This thread is about a nanobody against a type II toxin-antitoxin system RelE/ParE family toxin from a Polyangiaceae bacterium.

Target sequence: MNVFISTRAGRAAARINARWSKHADFPSTFAQELLEAIDFLGSVDTPGTPFPTEKRPGLKRLLMPKSRCHIHFEIDERKQMIRVLHVWDGRRETTPKL

Starting nanobody, numbered straight through from its first residue: QVQLVESGGGLVQAGGSLRLSCAASRRDDYFITVAWFRQAPGKEREFVAKILLILDITTYGDSVKGRFTISRDKGKNTVYLQMDSLKPEDTAVYYCAAASRGTSTEEPSSYQYWGQGTQVTVSS

The two are predicted to dock like this:
Amino acid sequence: MNVFISTRAGRAAARINARWSKHADFPSTFAQELLEAIDFLGSVDTPGTPFPTEKRPGLKRLLMPKSRCHIHFEIDERKQMIRVLHVWDGRRETTPKL
Amino acid sequence: QVQLVESGGGLVQAGGSLRLSCAASRRDDYFITVAWFRQAPGKEREFVAKILLILDITTYGDSVKGRFTISRDKGKNTVYLQMDSLKPEDTAVYYCAAASRGTSTEEPSSYQYWGQGTQVTVSS
């Protein structure tokens, strides 16, 4: 399935990666894990776990366990694509409003 | 219906430089990774370089590392391959490719969209 990455998700990923690249003993951990997660999203039929909100009852979540970040996404059945809506750092942020 | 178009190929002397461009025929919101491959006569396609568009993470083939630079212009949806210190063994048809279903590997089968190729010829 095609994977679309929103502008918001791309900016969030860049912010998180900038922190990892400057601070951690393993500066590429987030970037490597993000690549693996995107590959997983594109390769399977029903990725992630349900994480519904009032506004987005179809919202799903994928955990990246090494960086402890989450990918929030929806499956767009009409366009046959996965829409990545946000990348979220579970250590630093409250649940985002989506 | 998305078409990739390469440009910037040509004839150059050894030690020279060329810059290849890859542009999409329409908005490429589906592209995750863009790569360059090359094929010399009688050989299989060889991975040259790739860029992951979400973080601009680049990867290079061993034979071009330190001499070639992949980059992109976010405003124009264009990916570039700057080729410096060219050698006769760099002579090939260069292909732009894009993946929409993952970050893709260094294998051609990982890419869903291909350009027609542009010839690069490096003379001694």
């Amino acid at each position: 399935m095609n994977v679309f990455i929103s502008t918001r998700a791309g900016r969030a990923a860049a912010r998180i990666n900038a922190r990892w690249s400057k601070h951690a003993d393993f500066p590429s951990t987030f970037a490597q894990e993000l690549l693996e997660a995107i590959d997983f999203l594109g390769s399977v039929d029903t990725p992630g776990t349900p994480f519904p909100t009032e506004k987005r009852p179809g919202l799903k979540r994928l955990l990246m366990p090494k960086s402890r970040c989450h990918i929030h996404f929806e499956i767009d059945e009409r366009k046959q694509m996965i829409r990545v809506l946000h990348v979220w750092d579970g250590r630093r942020e409250t649940t985002p409003k989506l | 219906q998305v078409q990739l178009v390469e440009s910037g190929g040509g004839l150059v002397q050894a030690g020279g430089s060329l810059r290849l461009s890859c542009a999409a025929s329409r908005r490429d919101d589906y592209f995750i990774t863009v790569a360059w491959f090359r094929q010399a006569p009688g050989k299989e396609r060889e991975f040259v370089a790739k860029i992951l568009l979400i973080l601009d993470i680049t990867t290079y083939g061993d034979s071009v590392k330190g001499r070639f630079t992949i980059s992109r212009d976010k405003g124009k949806n264009t990916v570039y391959l700057q080729m410096d210190s060219l050698k006769p063994e760099d002579t090939a048809v260069y292909y732009c490719a894009a993946a929409s279903r993952g970050t893709s590997t260094e294998e051609p089968s990982s890419y869903q969209y291909w350009g027609q190729g542009t010839q690069v010829t490096v003379s001694s």

The complexes and the binding outcomes below are both computed from modeled structures of target and binder; nothing here has been measured.

## Design 1: Ile32→Tyr + Gln112→Ala

This design is less likely to bind than the starting nanobody, by the model, so the starting nanobody stays as the baseline. Ile32 sits in CDR1 of the binder and packs against the target's Val3 and Ile38. Tyr32 keeps both and adds Ile5, but the gain is offset elsewhere: the binder's Asp29 loses Phe4, and Thr103 loses its packing on Leu35 and Asp39. One plausible reason is that the larger ring nudges its neighbors out of place. Residue 112, in CDR3, has no steady contact with the target before or after.

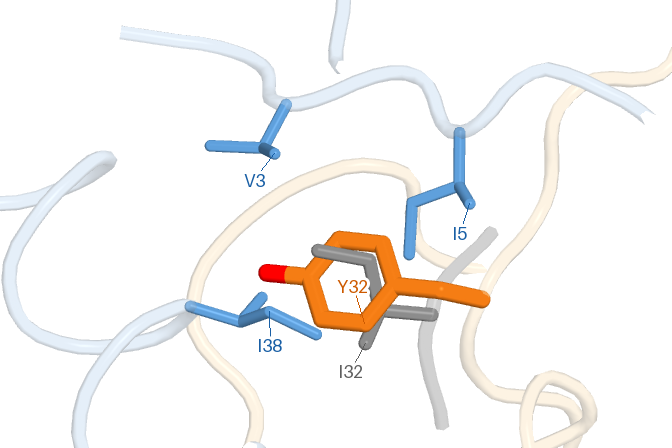
Ile32→Tyr up close, with the old side chain in gray, the new one in orange and the target's Val3, Ile5 and Ile38 in blue. In every panel, a dashed line is a polar contact in that particular model; only those that persist from model to model count as bonds in the text.

## Design 2: Tyr30→Phe + Leu55→Arg

Predicted binding is much worse here, and the baseline is unchanged. In the baseline, Leu55 in CDR2 nestles against the target's Ala13, Asn17, Ala31 and Leu34, a mostly greasy patch between helices. Tyr30, in CDR1, has no steady contact. With both swaps in place, the model can't settle on a reliable way to dock the binder, so there are no new contacts to read. Putting a charged Arg where Leu was buried probably costs a lot, though this design alone can't separate the two swaps.

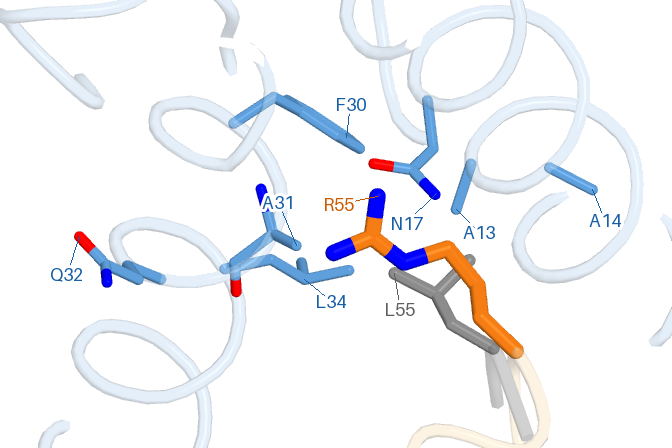
Leu55→Arg, laid onto the earlier design's pose, near the target's Ala13, Asn17, Ala31 and Leu34.

## Design 3: Ser100→Tyr + Ser104→Val

By the model, this one is less likely to bind than the baseline, which carries on as it was. Ser100 in CDR3 hydrogen-bonds to the target's Asn2 through its side chain and pairs backbone to backbone with Val3. Tyr100 still packs on Asn2, but both hydrogen bonds are gone. Asp29 also loses Phe4, Thr103 loses Leu35, and Ile32 trades Val3 for Ile5. Tyr is far bulkier than Ser, which may be what disturbs this close approach. Residue 104 doesn't steadily touch the target in either version.

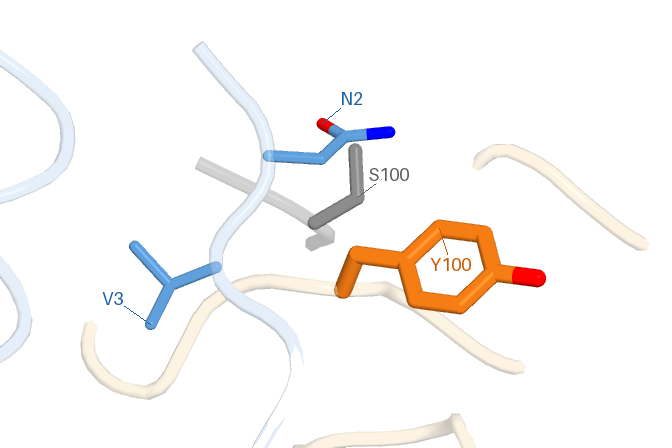
Ser100→Tyr beside the target's Asn2 and Val3.

## Design 4: Ile54→Gly + Ser104→Leu

This pair is predicted to impair binding badly, and the baseline stays put. Ile54, in CDR2, packs on four target residues: Ile5, Ala13, Leu34 and Ile38. Gly54 has no side chain to fill that space, and the modeled complex loses any dependable arrangement. The missing hydrophobic bulk is the likely reason, since Ser104 had no steady contact to lose, but Leu104 came along in the same design and can't be ruled out.

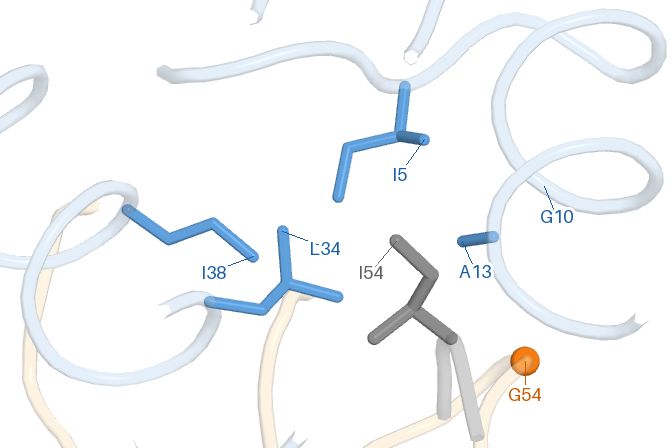
Ile54→Gly, laid onto the earlier design's pose, near the target's Ile5, Ala13, Leu34 and Ile38.

## Design 5: Ser100→His + Thr103→Tyr

Much less likely to bind, by the model; the baseline holds. Both swaps fall on CDR3 residues that are busy in the baseline. Ser100 has its hydrogen bonds to Asn2 and Val3, while Thr103 packs on the target's Leu35, Ile38 and Asp39 and hydrogen-bonds to Asp39 through both its backbone and its side chain. With His100 and Tyr103, no trustworthy docking emerges. Both new side chains are considerably larger, so crowding is a fair guess, but the blame can't be divided between them.

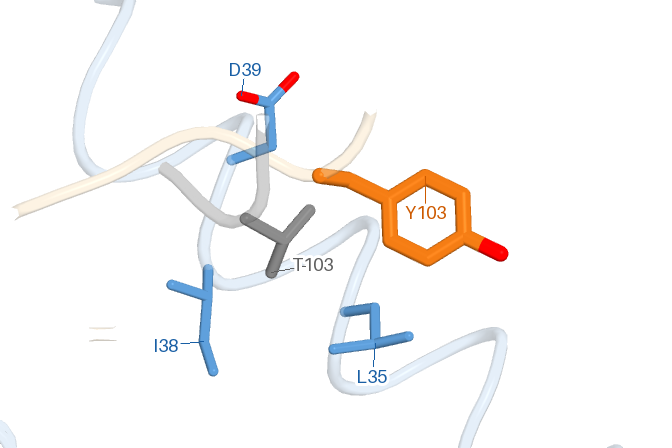
Thr103→Tyr beside the target's Leu35, Ile38 and Asp39.

## Design 6: Gly102→Asp + Thr103→Ile

Again binding is predicted to suffer heavily, and the baseline doesn't move. Gly102 only grazes the target's Ile38 and Asp39, and Thr103 has the hydrogen bonds to Asp39 described above. After the swaps, the model gives no placement worth trusting. Asp102 brings a negative charge close to the target's own negative Asp39, and that repulsion may well hurt. Ile103 can't make a side-chain hydrogen bond either, so the two effects remain tangled.

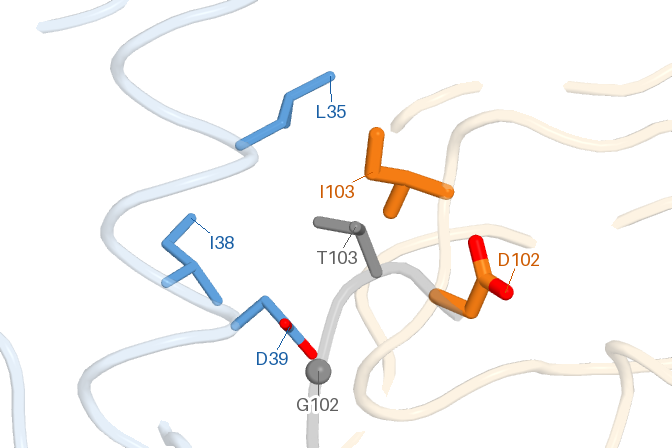
Gly102→Asp and Thr103→Ile beside the target's Leu35, Ile38 and Asp39.

## Design 7: Ile32→Ala + Ser100→Leu

The model rates this design much less likely to bind, so the baseline is kept. Ile32 loses most of its side chain, and with it the bulk that packed on the target's Val3 and Ile38. Ser100 becomes Leu, which has no polar group to hydrogen-bond with Asn2. No dependable pose comes out of the combination. A loss of hydrophobic surface at 32 and of polarity at 100 would both fit, and nothing here tells them apart.

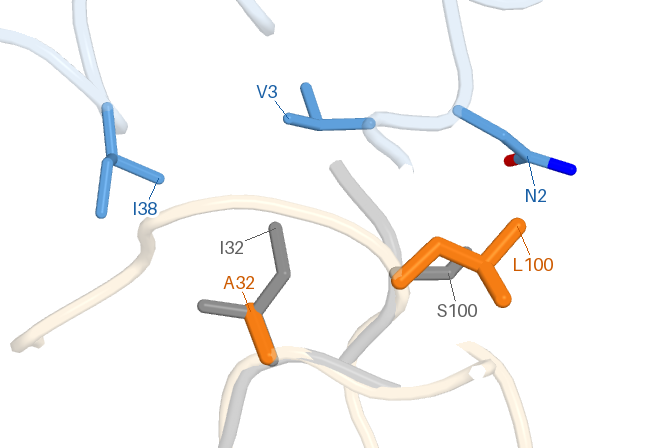
Ile32→Ala and Ser100→Leu, laid onto the earlier design's pose, near the target's Asn2, Val3 and Ile38.

## Design 8: Asp29→Ser + Tyr30→Phe

Predicted binding is about the same as the baseline's, and the baseline is retained. Both swaps are in CDR1. Asp29 packs on the target's Phe4, and the smaller Ser29 hardly reaches it. Phe30, in turn, picks up packing on Phe4 and Met81, where Tyr30 had no steady contact. One aromatic contact may simply make up for the other. The result also makes Tyr30→Phe an unlikely culprit for the failure of design 2, which points back to Arg55.

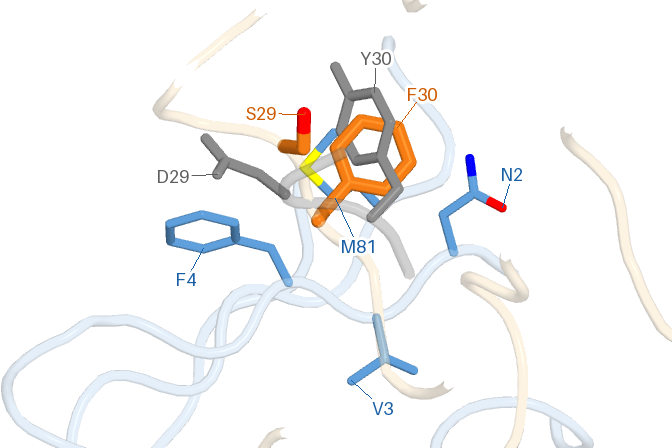
Asp29→Ser and Tyr30→Phe near the target's Asn2, Val3, Phe4 and Met81.

## Design 9: Asp29→Ser + Tyr30→Phe + Leu55→Thr

This design is less likely to bind, by the model, and doesn't replace the baseline. It is design 8 plus one swap, so the drop can be pinned on Leu55→Thr. Thr55 still packs on the target's Asn17 and Ala31 but gives up Ala13 and Leu34. Ile54 loses Ile38, and Ser100 loses its backbone pairing with Val3, although Gly102 gains a backbone hydrogen bond to Asp39. Thr is smaller and more polar than Leu, which probably suits this greasy patch less well.

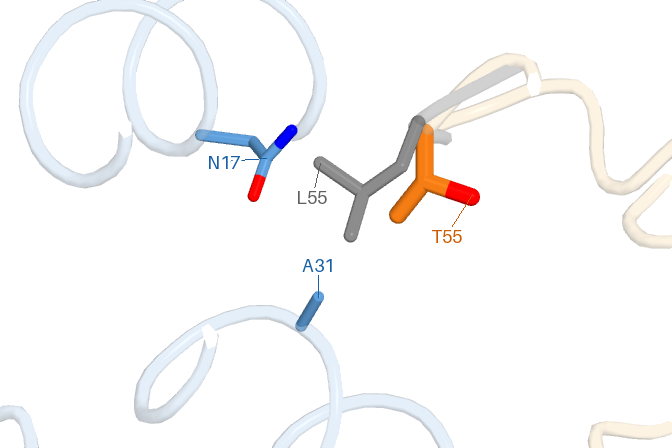
Leu55→Thr near the target's Asn17 and Ala31, with the old binder laid onto the new pose.

## Design 10: Gly102→Ala + Ser104→Lys + Gln112→Ala

This combination is predicted to improve binding, and it becomes the new baseline. Ala102 packs on the target's Leu35 and makes a backbone hydrogen bond to Asp39, where Gly102 only skimmed the surface. Its small hydrophobic methyl group is a plausible help. Around it, Tyr30 now packs on Asn2, Ile32 swaps Val3 for Ile5, and Ser100 contacts the backbone of Val3 through its side chain instead of its own backbone. Lys104 and Ala112 have no steady contact with the target, but the three swaps were never separated, so none earns the credit alone.

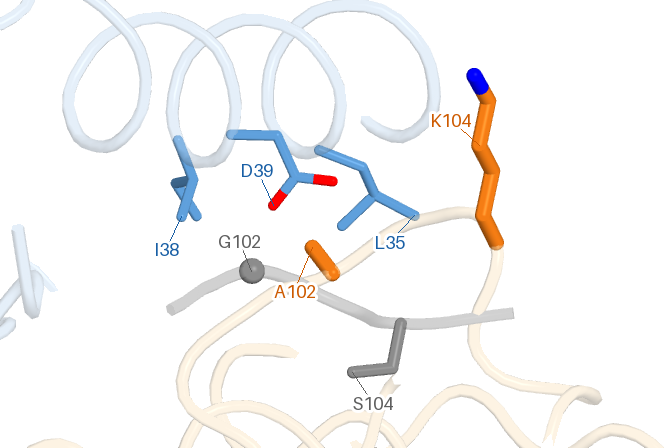
Gly102→Ala and Ser104→Lys near the target's Leu35, Ile38 and Asp39, with the old binder laid onto the new pose.

## Design 11: Ile32→Trp + Arg101→His

Compared with the new baseline, this design is less likely to bind, by the model, and it isn't carried forward. Trp32 packs on the same two target residues as Ile32, Ile5 and Ile38. His101 moves onto Phe4, where Arg101 had only brushed Asp39. The whole binder shifts, and Ile54 loses both Ile5 and Ile38. New backbone hydrogen bonds from Ser100 to Ile5 and from Ala102 to Val3 evidently don't compensate. Trp's size may force the shift, but His101 could contribute too.

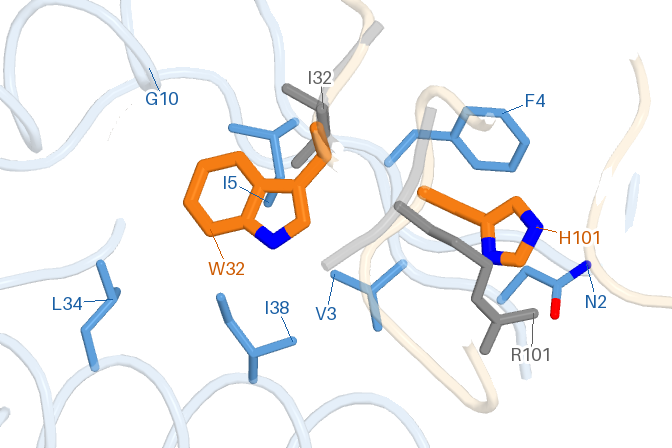
Ile32→Trp and Arg101→His near the target's Val3, Phe4, Ile5 and Ile38, with the old binder laid onto the new pose.

## Design 12: Leu55→Tyr + Ile57→Val

Binding is predicted to be much worse, leaving design 10 as the baseline. Leu55 still packs on the target's Ala13, Asn17, Ala31 and Leu34, and Ile57, also in CDR2, lightly touches Ala31. With Tyr55 and Val57, the model finds no convincing arrangement. A large aromatic ring may be too big for the space Leu55 occupies. Ile57→Val is a much milder change, but its share is unknown.

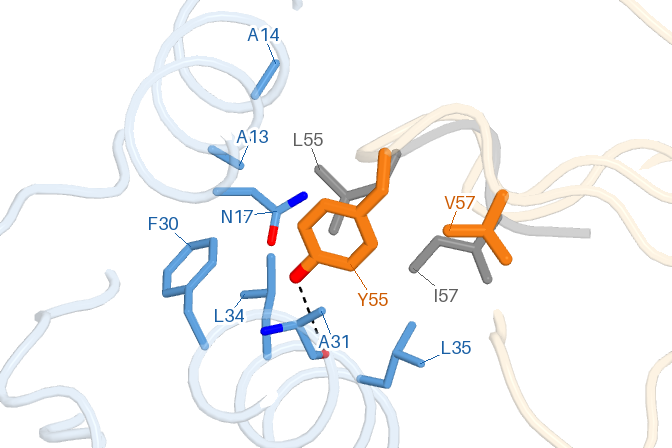
Leu55→Tyr and Ile57→Val near the target's Ala13, Asn17, Ala31 and Leu34.

## Design 13: Asp29→Arg + Leu55→Tyr

The model again makes binding much less likely, and the baseline remains design 10. Tyr55 returns, this time with Arg29 in CDR1 in place of an Asp that barely meets the target's Phe4. Once more the docking is unresolved. Tyr55 is the common factor with design 12, which strengthens the suspicion that its bulk doesn't fit, though Arg29 also reverses a charge and neither design tests Tyr55 alone.

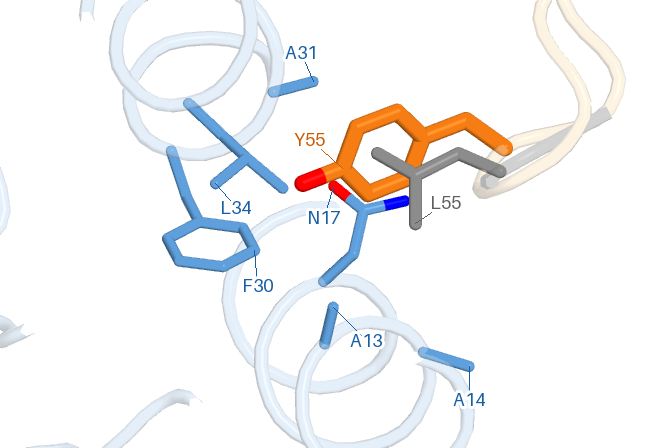
Leu55→Tyr near the target's Ala13, Asn17, Ala31 and Leu34.

## Design 14: Leu52→Phe + Ala99→Arg

This pair is more likely to bind, by the model, and takes over as the baseline. Leu52 in CDR2 packs on the target's Leu35; the larger Phe52 reaches Ile38 as well, which may explain part of the gain. Leu55 adds Phe30, Ile57 now packs on Ala31, and Ser100 regains its backbone pairing with Val3. In exchange, Tyr30 loses Asn2 and Ile32 loses Ile38. Arg99, in CDR3, has no steady target contact, so its contribution is unclear.

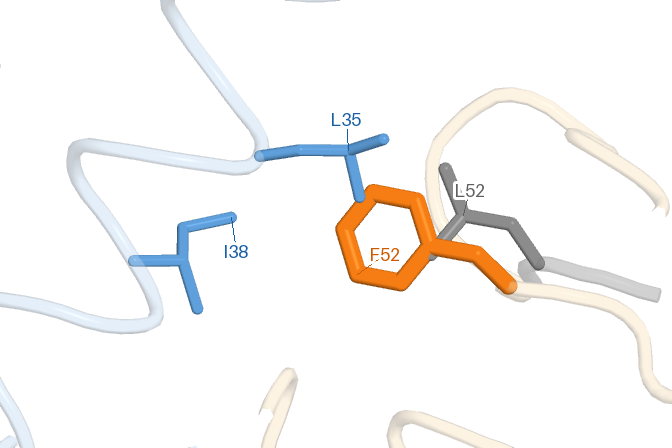
Leu52→Phe beside the target's Leu35 and Ile38.

## Design 15: Phe52→Asp + Glu107→Ser

Predicted binding drops sharply, so design 14 stays the baseline. Asp52 has no steady contact with the target, where Phe52 packed on Leu35 and Ile38. Ile57 also loses Ala31, and Arg101 loses Gly42. A small, charged side chain is a poor match for two hydrophobic residues, which is the likeliest reason. Residue 107, in CDR3, has no steady contact either way, though its swap isn't tested separately.

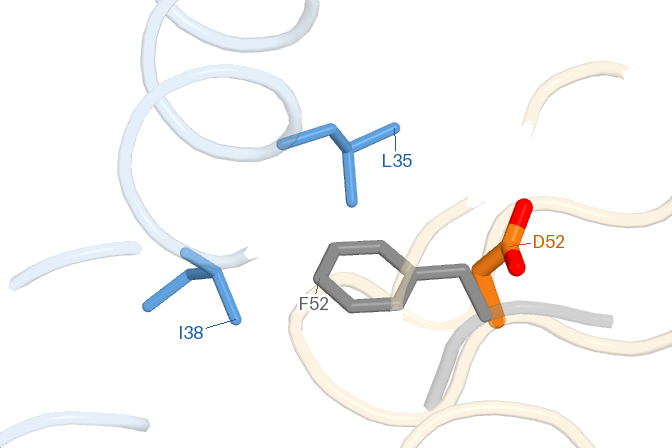
Phe52→Asp beside the target's Leu35 and Ile38.

## Design 16: Ile57→Val + Ala102→Ile

This one is predicted to impair binding severely, and the baseline is still design 14. Val57 only grazes the target's Ala31 and Leu35, where Ile57 packed on both. Ile102 holds on to Ile38 and gains Leu35 but gives up Asp39. Next door, Arg101 loses its packing on Gly42 and its hydrogen bond to Ser43. The extra bulk at 102 may be pushing Arg101 away, but the shorter Val57 is changed at the same time.

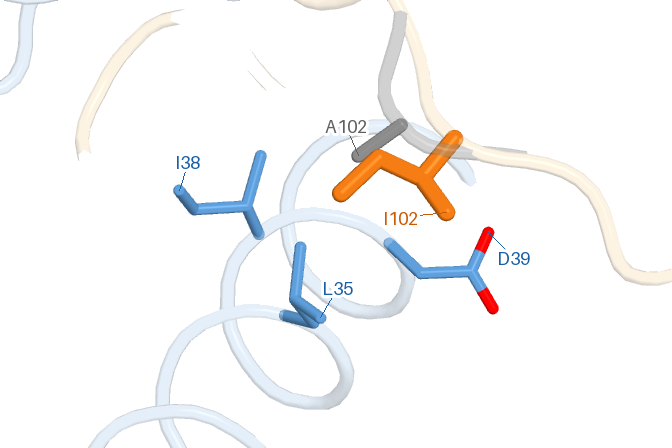
Ala102→Ile beside the target's Leu35, Ile38 and Asp39.

## Design 17: Tyr30→Asp + Phe52→Tyr

By the model, this design is more likely to bind than design 14, and it becomes the baseline. The contacts don't explain why. Asp30 packs on the target's Phe4, just as Tyr30 did, and Tyr52 keeps Leu35 but loses Ile38. Tyr52 does preserve the aromatic ring at that position, unlike Asp52 in design 15. Beyond that, the gain belongs to the pair.

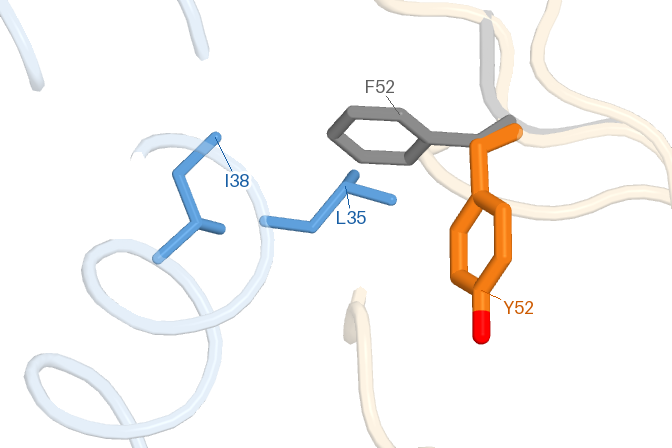
Phe52→Tyr beside the target's Leu35 and Ile38.

Design 17 is the best of the series, and it is predicted to be much more likely to bind than the starting nanobody.

Final sequence: QVQLVESGGGLVQAGGSLRLSCAASRRDDDFITVAWFRQAPGKEREFVAKIYLILDITTYGDSVKGRFTISRDKGKNTVYLQMDSLKPEDTAVYYCAARSRATKTEEPSSYAYWGQGTQVTVSS

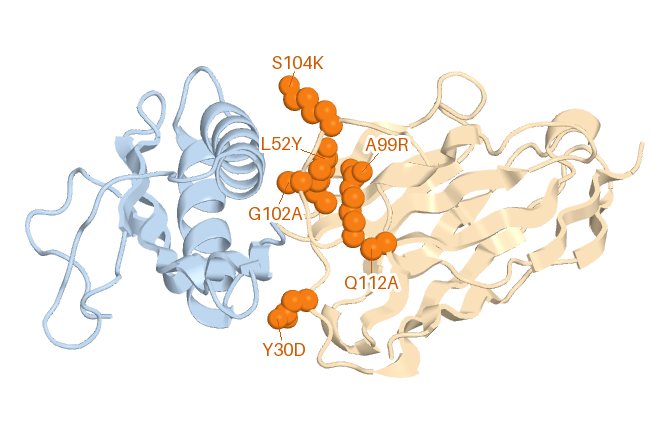
The whole final complex, with the target in pale blue, the binder in pale orange and the side chains that differ from the start as orange spheres.

## What this target wants from a binder

The predictions favor a hydrophobic CDR2 set against the target's helices. Leu55 is the best supported position: Thr weakens predicted binding, and designs with Arg or Tyr there do much worse, so a medium-sized, greasy side chain looks right. Ile54 fills the space near Ala13, Leu34 and Ile38, and Gly there goes with a collapse. Position 52 favors an aromatic over Leu and disfavors Asp, while Ile57 seems worth keeping; each of these was only tested alongside other swaps.

In CDR1, Ile32 meets the strand residues Val3 and Ile5. Ala, Tyr and Trp all came in weaker designs, so Ile's intermediate size appears to suit. Positions 29 and 30 tolerate more change.

In CDR3, the predictions favor small residues at 100 and 102. Ser100 stays close to Asn2 and Val3, and Ala102 fits where the designs with Asp or Ile fare badly. Arg101 is worth keeping: in the final model its positive charge forms a salt bridge with Asp39, and it also hydrogen-bonds to Ser43 and the backbone of Gly42. Thr103 is less certain, since both designs that changed it failed but it has no listed contact in the final model.

What to avoid, then, is charge or lost bulk in the CDR2 patch, large side chains at 55, 100 and 102, and extra negative charge near Asp39.